Substitutions in a minibinder directed against RimP

The target is the bacterial ribosome maturation factor RimP.

Target sequence: MNDKLKNIVEPHLAEDHILLDAVEDPRGSYLRIIIDSENSITLDETTSLTKNLKGSAEFETMYPNGYRLEVSTPGLDNSLKFPFQYKKNINRRLKVAFIDNEMEKEFVGRLLAANDEIVEVASAKRSIKLTYEQITDAKVMVSFK

Starting minibinder sequence: SELIPFFFEEDVIEQILNVIKKHKPKEIFIITEDGKEIDLTDKSEEEIRKILESNESIAMLIIIDKDGDFTLIISVYPYRFITQVYR

In silico complex, binder last:
Amino acid sequence: MNDKLKNIVEPHLAEDHILLDAVEDPRGSYLRIIIDSENSITLDETTSLTKNLKGSAEFETMYPNGYRLEVSTPGLDNSLKFPFQYKKNINRRLKVAFIDNEMEKEFVGRLLAANDEIVEVASAKRSIKLTYEQITDAKVMVSFK
Amino acid sequence: SELIPFFFEEDVIEQILNVIKKHKPKEIFIITEDGKEIDLTDKSEEEIRKILESNESIAMLIIIDKDGDFTLIISVYPYRFITQVYR
Repeated sequence: MNDKLKNIVEPHLAEDHILLDAVEDPRGSYLRIIIDSENSITLDETTSLTKNLKGSAEFETMYPNGYRLEVSTPGLDNSLKFPFQYKKNINRRLKVAFIDNEMEKEFVGRLLAANDEIVEVASAKRSIKLTYEQITDAKVMVSFK
Repeated sequence: SELIPFFFEEDVIEQILNVIKKHKPKEIFIITEDGKEIDLTDKSEEEIRKILESNESIAMLIIIDKDGDFTLIISVYPYRFITQVYR
């Protein structure tokens, strides 16, 4: 995450919004900001943040030669990082990578439960409970018809 | 393989219609999964609702502000709300 961009963006975030990523393209001038929330983020909320940043003196000072600013929510293909992101995806099918006895393992199943400490995922045959510390990656699995 | 279609949810459709009503954009169009553009700019609210509800293979909806420098993109996969602005 780019620290200068983070410092400009965070003061404009609503209280229940978090900054998942703030990236400047290596060639400069293309700025990508990803936000998430425990609540649903609306189209108006992403629009408002984008317009507030565009109108800010901080952006004009930092990028005097122009920029392209993108503000987005995470897609379904983003890795889950925080407990609230798991809670929002209960009953969805996950692919979870985790460490068990120093071995990397993978489990595919439906997310049954998530609290602040553990995650429970089940397949047709069995279920597992994992702490977030054990999890190295988790993604929602989707397919199109 | 197993495929699950993704459609705009009812509350997202209502948000889209509200954005269109509030901002009166310059252009509105969808891009289908096979890359076809379908222009919605001059369609009524009810016509737009019907198209968004129709289970067509929509990849994304694009809304361009009346000034042309602000773009809102709603992608069906990976299901994101994206806003872009140029200076």

All structures and binding effects described here are predicted by computation, and none has been measured.

The first design carries R87->K. Binder R87 forms a salt bridge with target E60 and a backbone hydrogen bond with target Y67. The substitution is expected to enhance affinity, and this design becomes the running best. Lysine preserves both interactions, while binder T83 gains hydrogen bonds to target T46 and T47. A smaller cation may let the preceding strand settle differently, although the contacts give no clear reason for the gain.

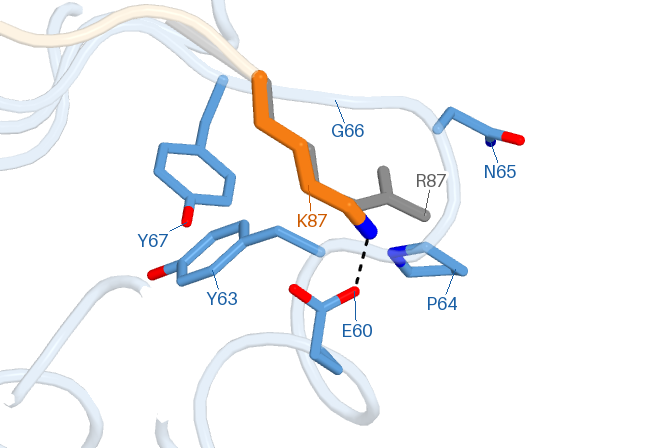
R87->K near target E60 and Y67, with the old side chain in gray, the new one in orange and target residues in blue. Throughout, dashed lines are the polar contacts of just the one model drawn; the text counts only contacts that most of the models share.

In I16->M + I82->L, binder I16 initially grazes target L43, and binder I82 rests against target E70 and S72. The pair is predicted to be neutral and is not retained. M16 makes no stable contact, and L82 meets the same partners as isoleucine, consistent with a conservative exchange.

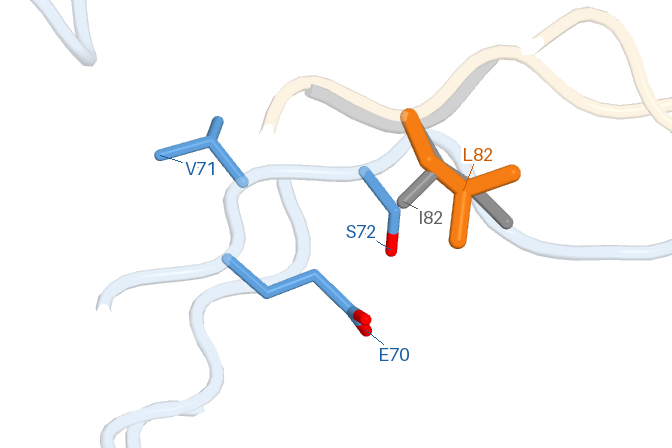
I82->L beside target E70, V71 and S72.

The next design combines I16->F + Y77->W + R80->I + T83->S. Binder I16 lies near target L43, Y77 touches target V142, R80 lies against target P74 and G75, and T83 hydrogen-bonds to target T46 and T47. It scores far below the running best. F16 remains peripheral and W77 adds target F144, but I80 loses target P74 and S83 loses target T47. Poorer packing along the binder strand may be responsible, though no substitution is isolated.

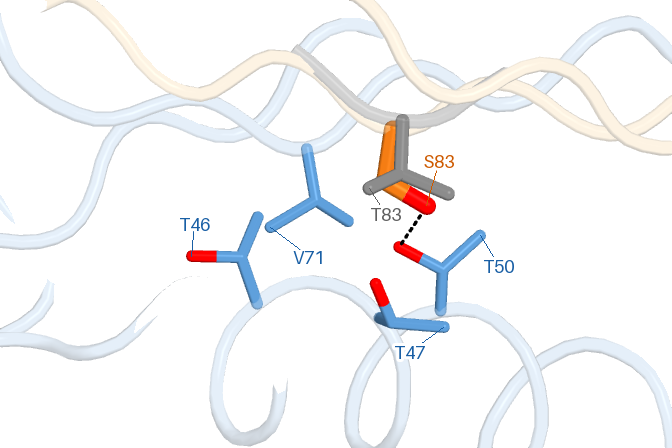
T83->S among target T46, T47, T50 and V71.

N55->D + Q84->L alters a binder loop residue with no lasting target contact and a glutamine that hydrogen-bonds to target E70. A large reduction in affinity is expected. The binder can no longer be placed reliably, so its new contacts are unknown. Leucine cannot donate a side-chain hydrogen bond to a carboxylate, which is a plausible cause, but an effect of D55 cannot be excluded.

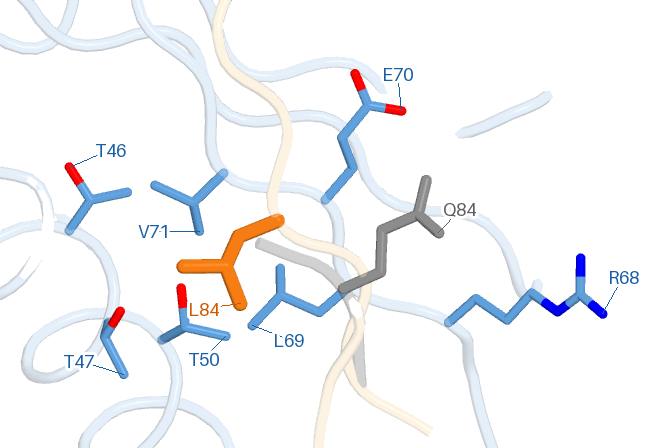
Q84->L with nearby target residues, including R68, L69, E70 and V71.

Y77->F + Y79->K + I82->M + V85->S replaces binder residues that contact, respectively, target V142, target L76, target E70 and S72, and the target patch of T50, K54 and L69. The combination is predicted to be strongly deleterious. No dependable binding mode emerges. Putting charged or polar groups at packing positions 79 and 85 may contribute, and serine also favors a strand less than valine does.

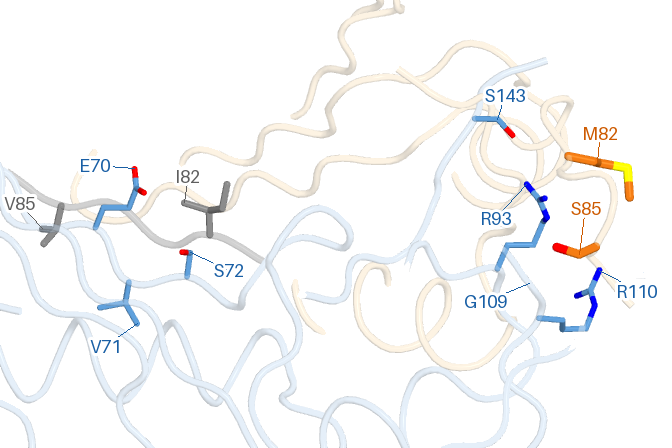
V85->S + I82->M overlaid on the earlier design's pose, with target residues including E70, V71 and S72.

Before F6->Y + I82->E + Y86->K + K87->A, binder F6 touches target V142, I82 lies against target E70 and S72, Y86 hydrogen-bonds to target R68, and K87 pairs with target E60. This design scores below the running best. Y6 disengages, E82 brings negative charge close to target E70, K86 only brushes target Y67 and R68, and A87 keeps its backbone bond without the salt bridge. Poorer charge complementarity is a likely explanation.

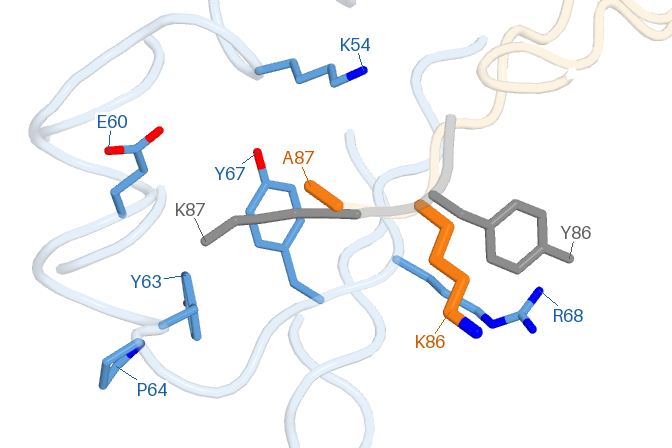
K87->A + Y86->K near target K54, E60, Y67 and R68.

I4->N + F70->E changes binder I4, at the fringe of the interface, and binder F70, which covers target T50, K51 and K54. Affinity is expected to stay about the same, and the running best stands. Neither new residue holds a target contact, but binder D65 and D69 form salt bridges with target K51, possibly offsetting the lost aromatic packing.

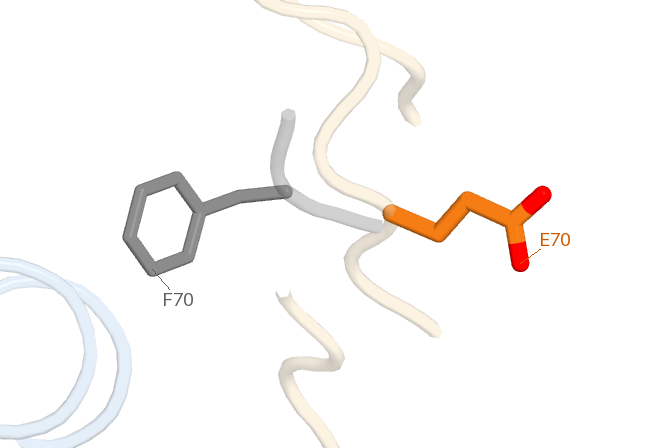
F70->E with the old binder overlaid on the new pose and no target residue close enough to draw.

In L3->P + T83->V, binder L3 starts against target S143 and F144, and binder T83 hydrogen-bonds to the target helix at T46 and T47. The design scores level with the running best and is set aside. P3 loses steady contact, whereas V83 nestles against target T46, T47 and T50 and keeps the backbone bond to target V71. Valine has nearly the shape of threonine, so packing may compensate for the missing hydroxyl.

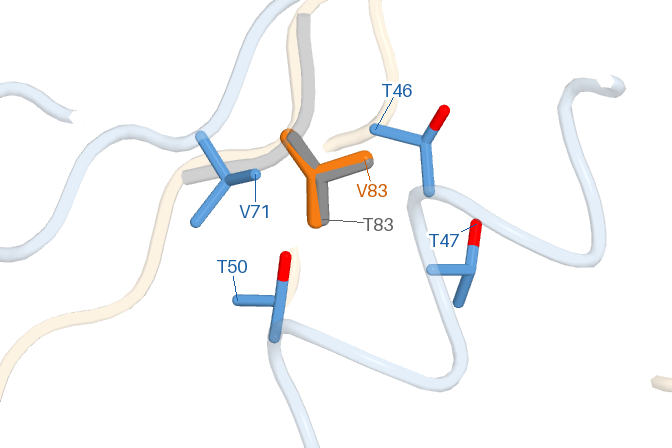
T83->V beside target T46, T47, T50 and V71.

R80->Q + T83->V pairs the same valine substitution with replacement of binder R80, which lies along target P74 and G75. The pair is predicted to be beneficial, and both are carried forward. Q80 retains that packing and adds a hydrogen bond to the backbone of target T73, V83 sits as in the previous design, and binder Y77 gains target R92 and M141. Glutamine plausibly helps by satisfying an exposed backbone group, but it is not tested without V83.

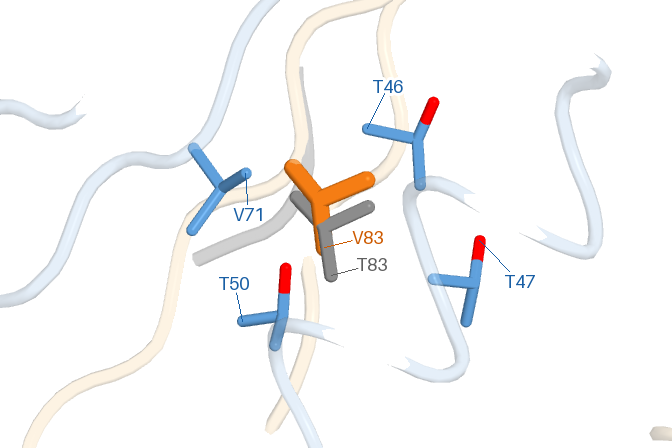
T83->V and the surrounding target residues T46, T47, T50 and V71.

The single substitution E2->N affects a binder loop residue that only skims target S143. No appreciable change in affinity is predicted, and E2 stays. N2 makes similarly faint contact with target R110, suggesting that this position contributes little.

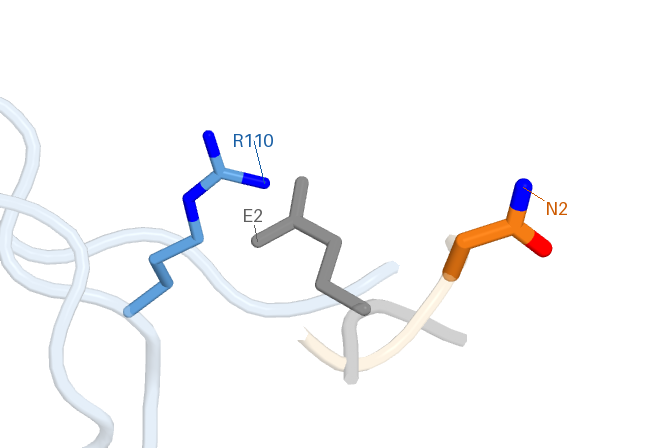
E2->N near target R110.

Q15->H + P78->G + F81->W + V85->I follows. Binder Q15 hydrogen-bonds to the backbone of target L43, P78 touches target G75 and L76, F81 sits among target I41, T42, L43, T46 and T73, and V85 meets target T50, K54 and L69. The substitutions are expected to reduce affinity sharply. The modelled complex is too uncertain to assign contacts. Larger side chains at 81 and 85 may crowd the interface, and glycine may loosen the loop.

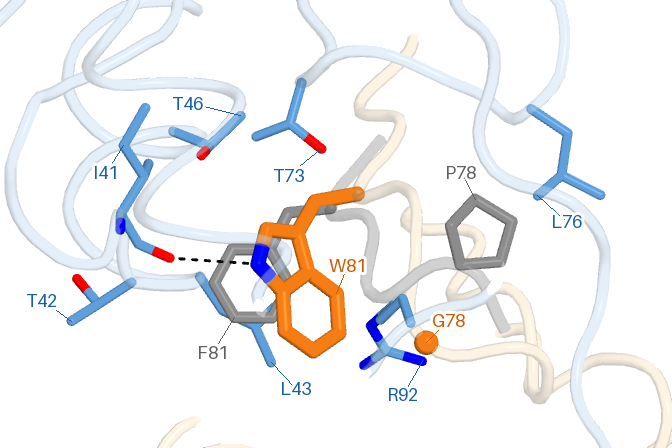
F81->W + P78->G with target residues including I41, L43, T73 and L76.

In Q15->K + L72->I + Y79->F + Q80->S, the original binder glutamines hydrogen-bond to the target backbone at L43 and T73, respectively. Binder L72 touches target L43, and binder Y79 is only loosely engaged. The result falls far below the running best. I72 keeps its partner, but K15 and F79 have no persistent contact and S80 scarcely reaches the target. Losing the glutamine hydrogen bonds is a reasonable, though unisolated, cause.

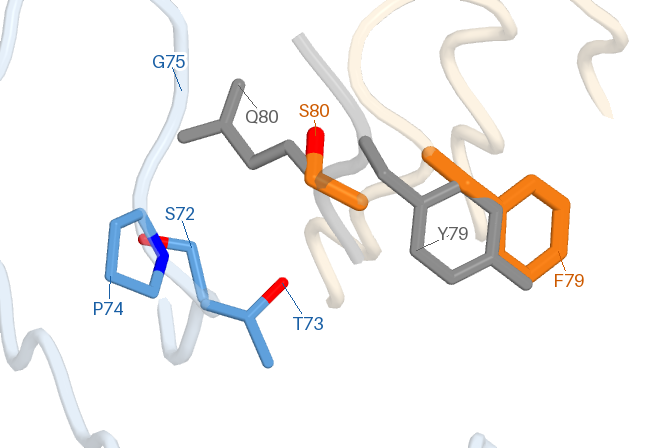
Q80->S + Y79->F beside target S72, T73, P74 and G75.

E2->N + V19->M changes peripheral binder E2 and binder helix residue V19, which contacts target L43. The predicted effect is neutral, so neither is kept. N2 remains marginal, while M19 extends to target D44 and T47. The added surface may be offset by the cost of ordering a flexible side chain, or by the loss of the bond from binder Y77 to target M141.

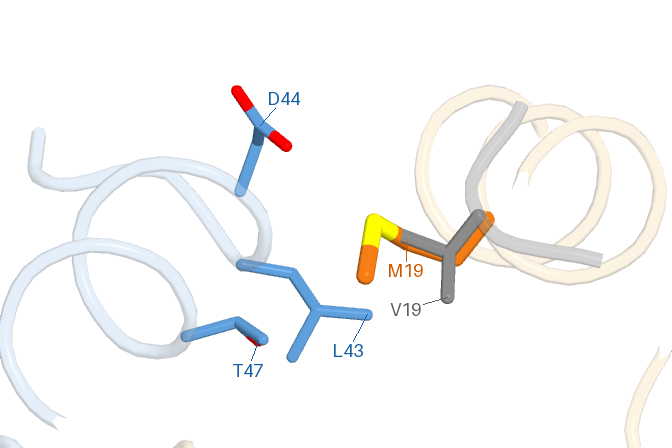
V19->M near target L43, D44 and T47.

The next design is I16->L + I74->R + Y77->N + I82->Q. Binder I74 and, faintly, I16 touch target L43, Y77 engages target R92, M141 and V142, and I82 meets target E70 and S72. It is predicted to be highly deleterious. L16 contacts target L43 and Q82 keeps its neighbors, but R74 disengages and N77 barely reaches target L76. The binder shifts, and its F70 leaves the target helix. A charge introduced beside hydrophobic target L43 and the missing aromatic ring may both contribute.

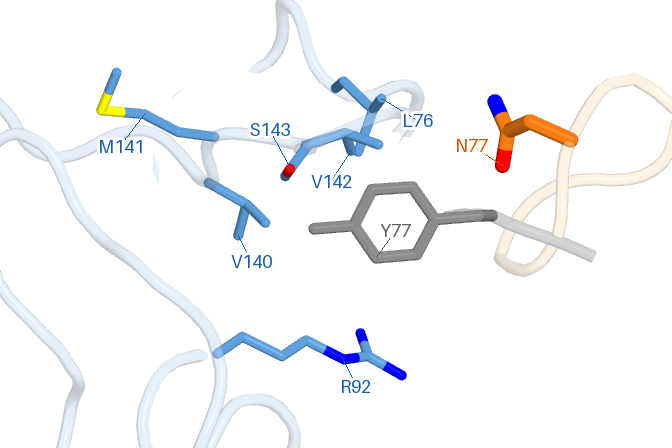
Y77->N with target residues including L76, R92, M141 and V142.

L3->P + L72->I + P78->D + V85->A alters binder residues that touch, in order, target F144 and K145, target L43, target G75 and L76, and target T50, K54 and L69. The design scores above the running best and replaces it with all four substitutions. I72 now reaches target T47 as well as L43, and binder D65 pairs with target K51. P3 and D78 make only glancing contact, and A85 retains just its backbone bond to target L69. A small residue at 85 may allow a better fit against the target helix, but credit cannot be assigned, and I72 also appeared in an unfavorable combination.

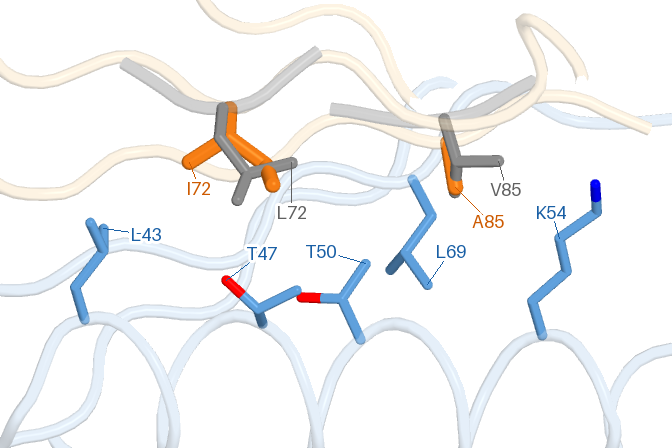
V85->A + L72->I among target L43, T47, T50, K54 and L69.

In I16->V + I72->L + Q80->M + Y86->Q, binder I16 initially grazes target L43, I72 contacts target L43 and T47, Q80 bonds to the backbone of target T73, and Y86 lies against target R68. Affinity is expected to fall. V16 has no steady contact, and L72 and Q86 preserve their partners, but M80 lacks the hydrogen bond and binder D65 loses target K51. This fits a role for the Q80 amide without proving it.

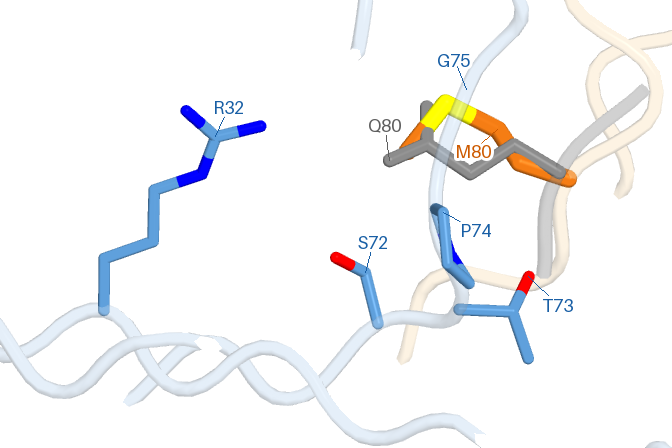
Q80->M near target R32, S72, T73, P74 and G75.

H23->Y + E56->D + I74->L + D78->K replaces binder H23, which hydrogen-bonds to target K51, binder I74, which touches target L43, and two loop residues with little or no contact. The set is predicted to be neutral and is not adopted. Y23 hydrogen-bonds to target D44, K78 forms a salt bridge with target D77, L74 keeps target L43, and D56 stays unengaged. These gains may be balanced by binder D65 losing its salt bridge and binder F70 losing target T50 and K54.

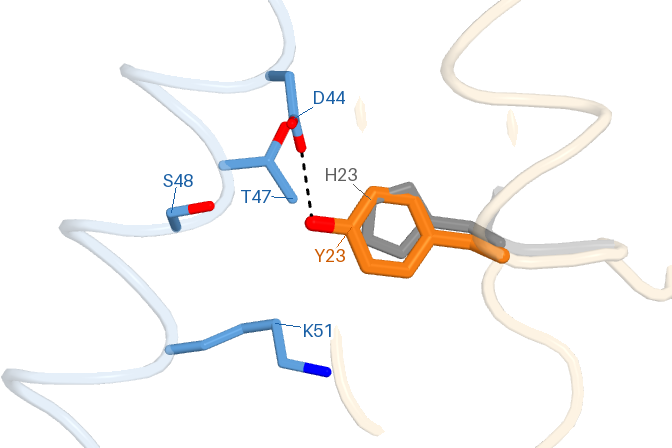
H23->Y beside target D44, T47, S48 and K51.

I82->L is now made alone, at the binder position facing target E70 and S72. It is predicted to be deleterious. Leucine keeps both contacts, while binder Q80 loses target P74. Beta-branched isoleucine may support the strand better, but the same substitution was neutral alongside I16->M in an earlier background, so any such preference appears to depend on context.

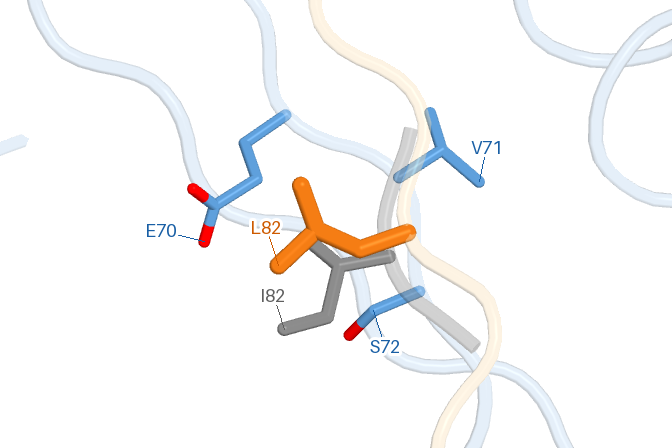
I82->L with target E70, V71 and S72.

The best design overall carries L3->P + L72->I + P78->D + R80->Q + T83->V + V85->A + R87->K. It scores far above the starting design, and its interface is predicted with confidence.

Its sequence: SEPIPFFFEEDVIEQILNVIKKHKPKEIFIITEDGKEIDLTDKSEEEIRKILESNESIAMLIIIDKDGDFTIIISVYDYQFIVQAYK

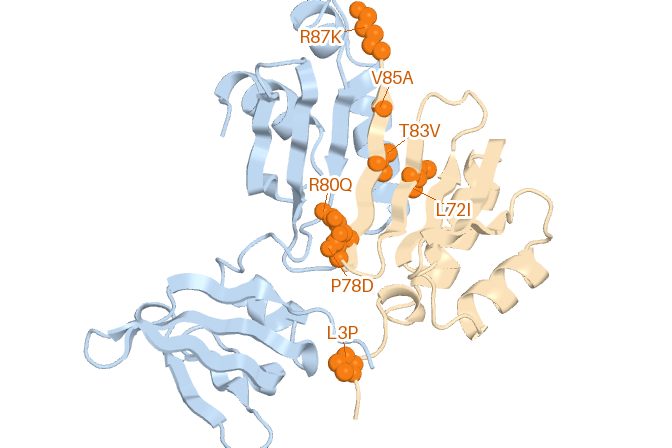
The whole final complex, with the target in pale blue, the binder in pale orange and side chains that differ from the start as orange spheres.

The predictions favor a binder strand that pairs with the target backbone, joining binder positions 81, 83, 85 and 87 to target T73, V71, L69 and Y67. Along it, they favor glutamine at 80 and 84 for hydrogen bonds to target T73 and E70, phenylalanine at 81, isoleucine at 82, and valine or threonine at 83 against the target helix. Alanine suffices at 85, tyrosine at 86 covers target R68, and lysine at 87 complements target E60. Beside the strand, aliphatic binder residues at 19, 72 and 74 surround target L43, whose backbone bonds to binder Q15. Binder positions 2 to 4 appear tolerant.

The features to avoid are inferred mostly from combined substitutions. The predictions disfavor removing the glutamine amides at binder positions 15, 80 and 84, enlarging 81 and 85 together, and shrinking 83 to serine. They also disfavor a charged residue in the packing around target L43, an acid facing target E70, and a base facing target R68.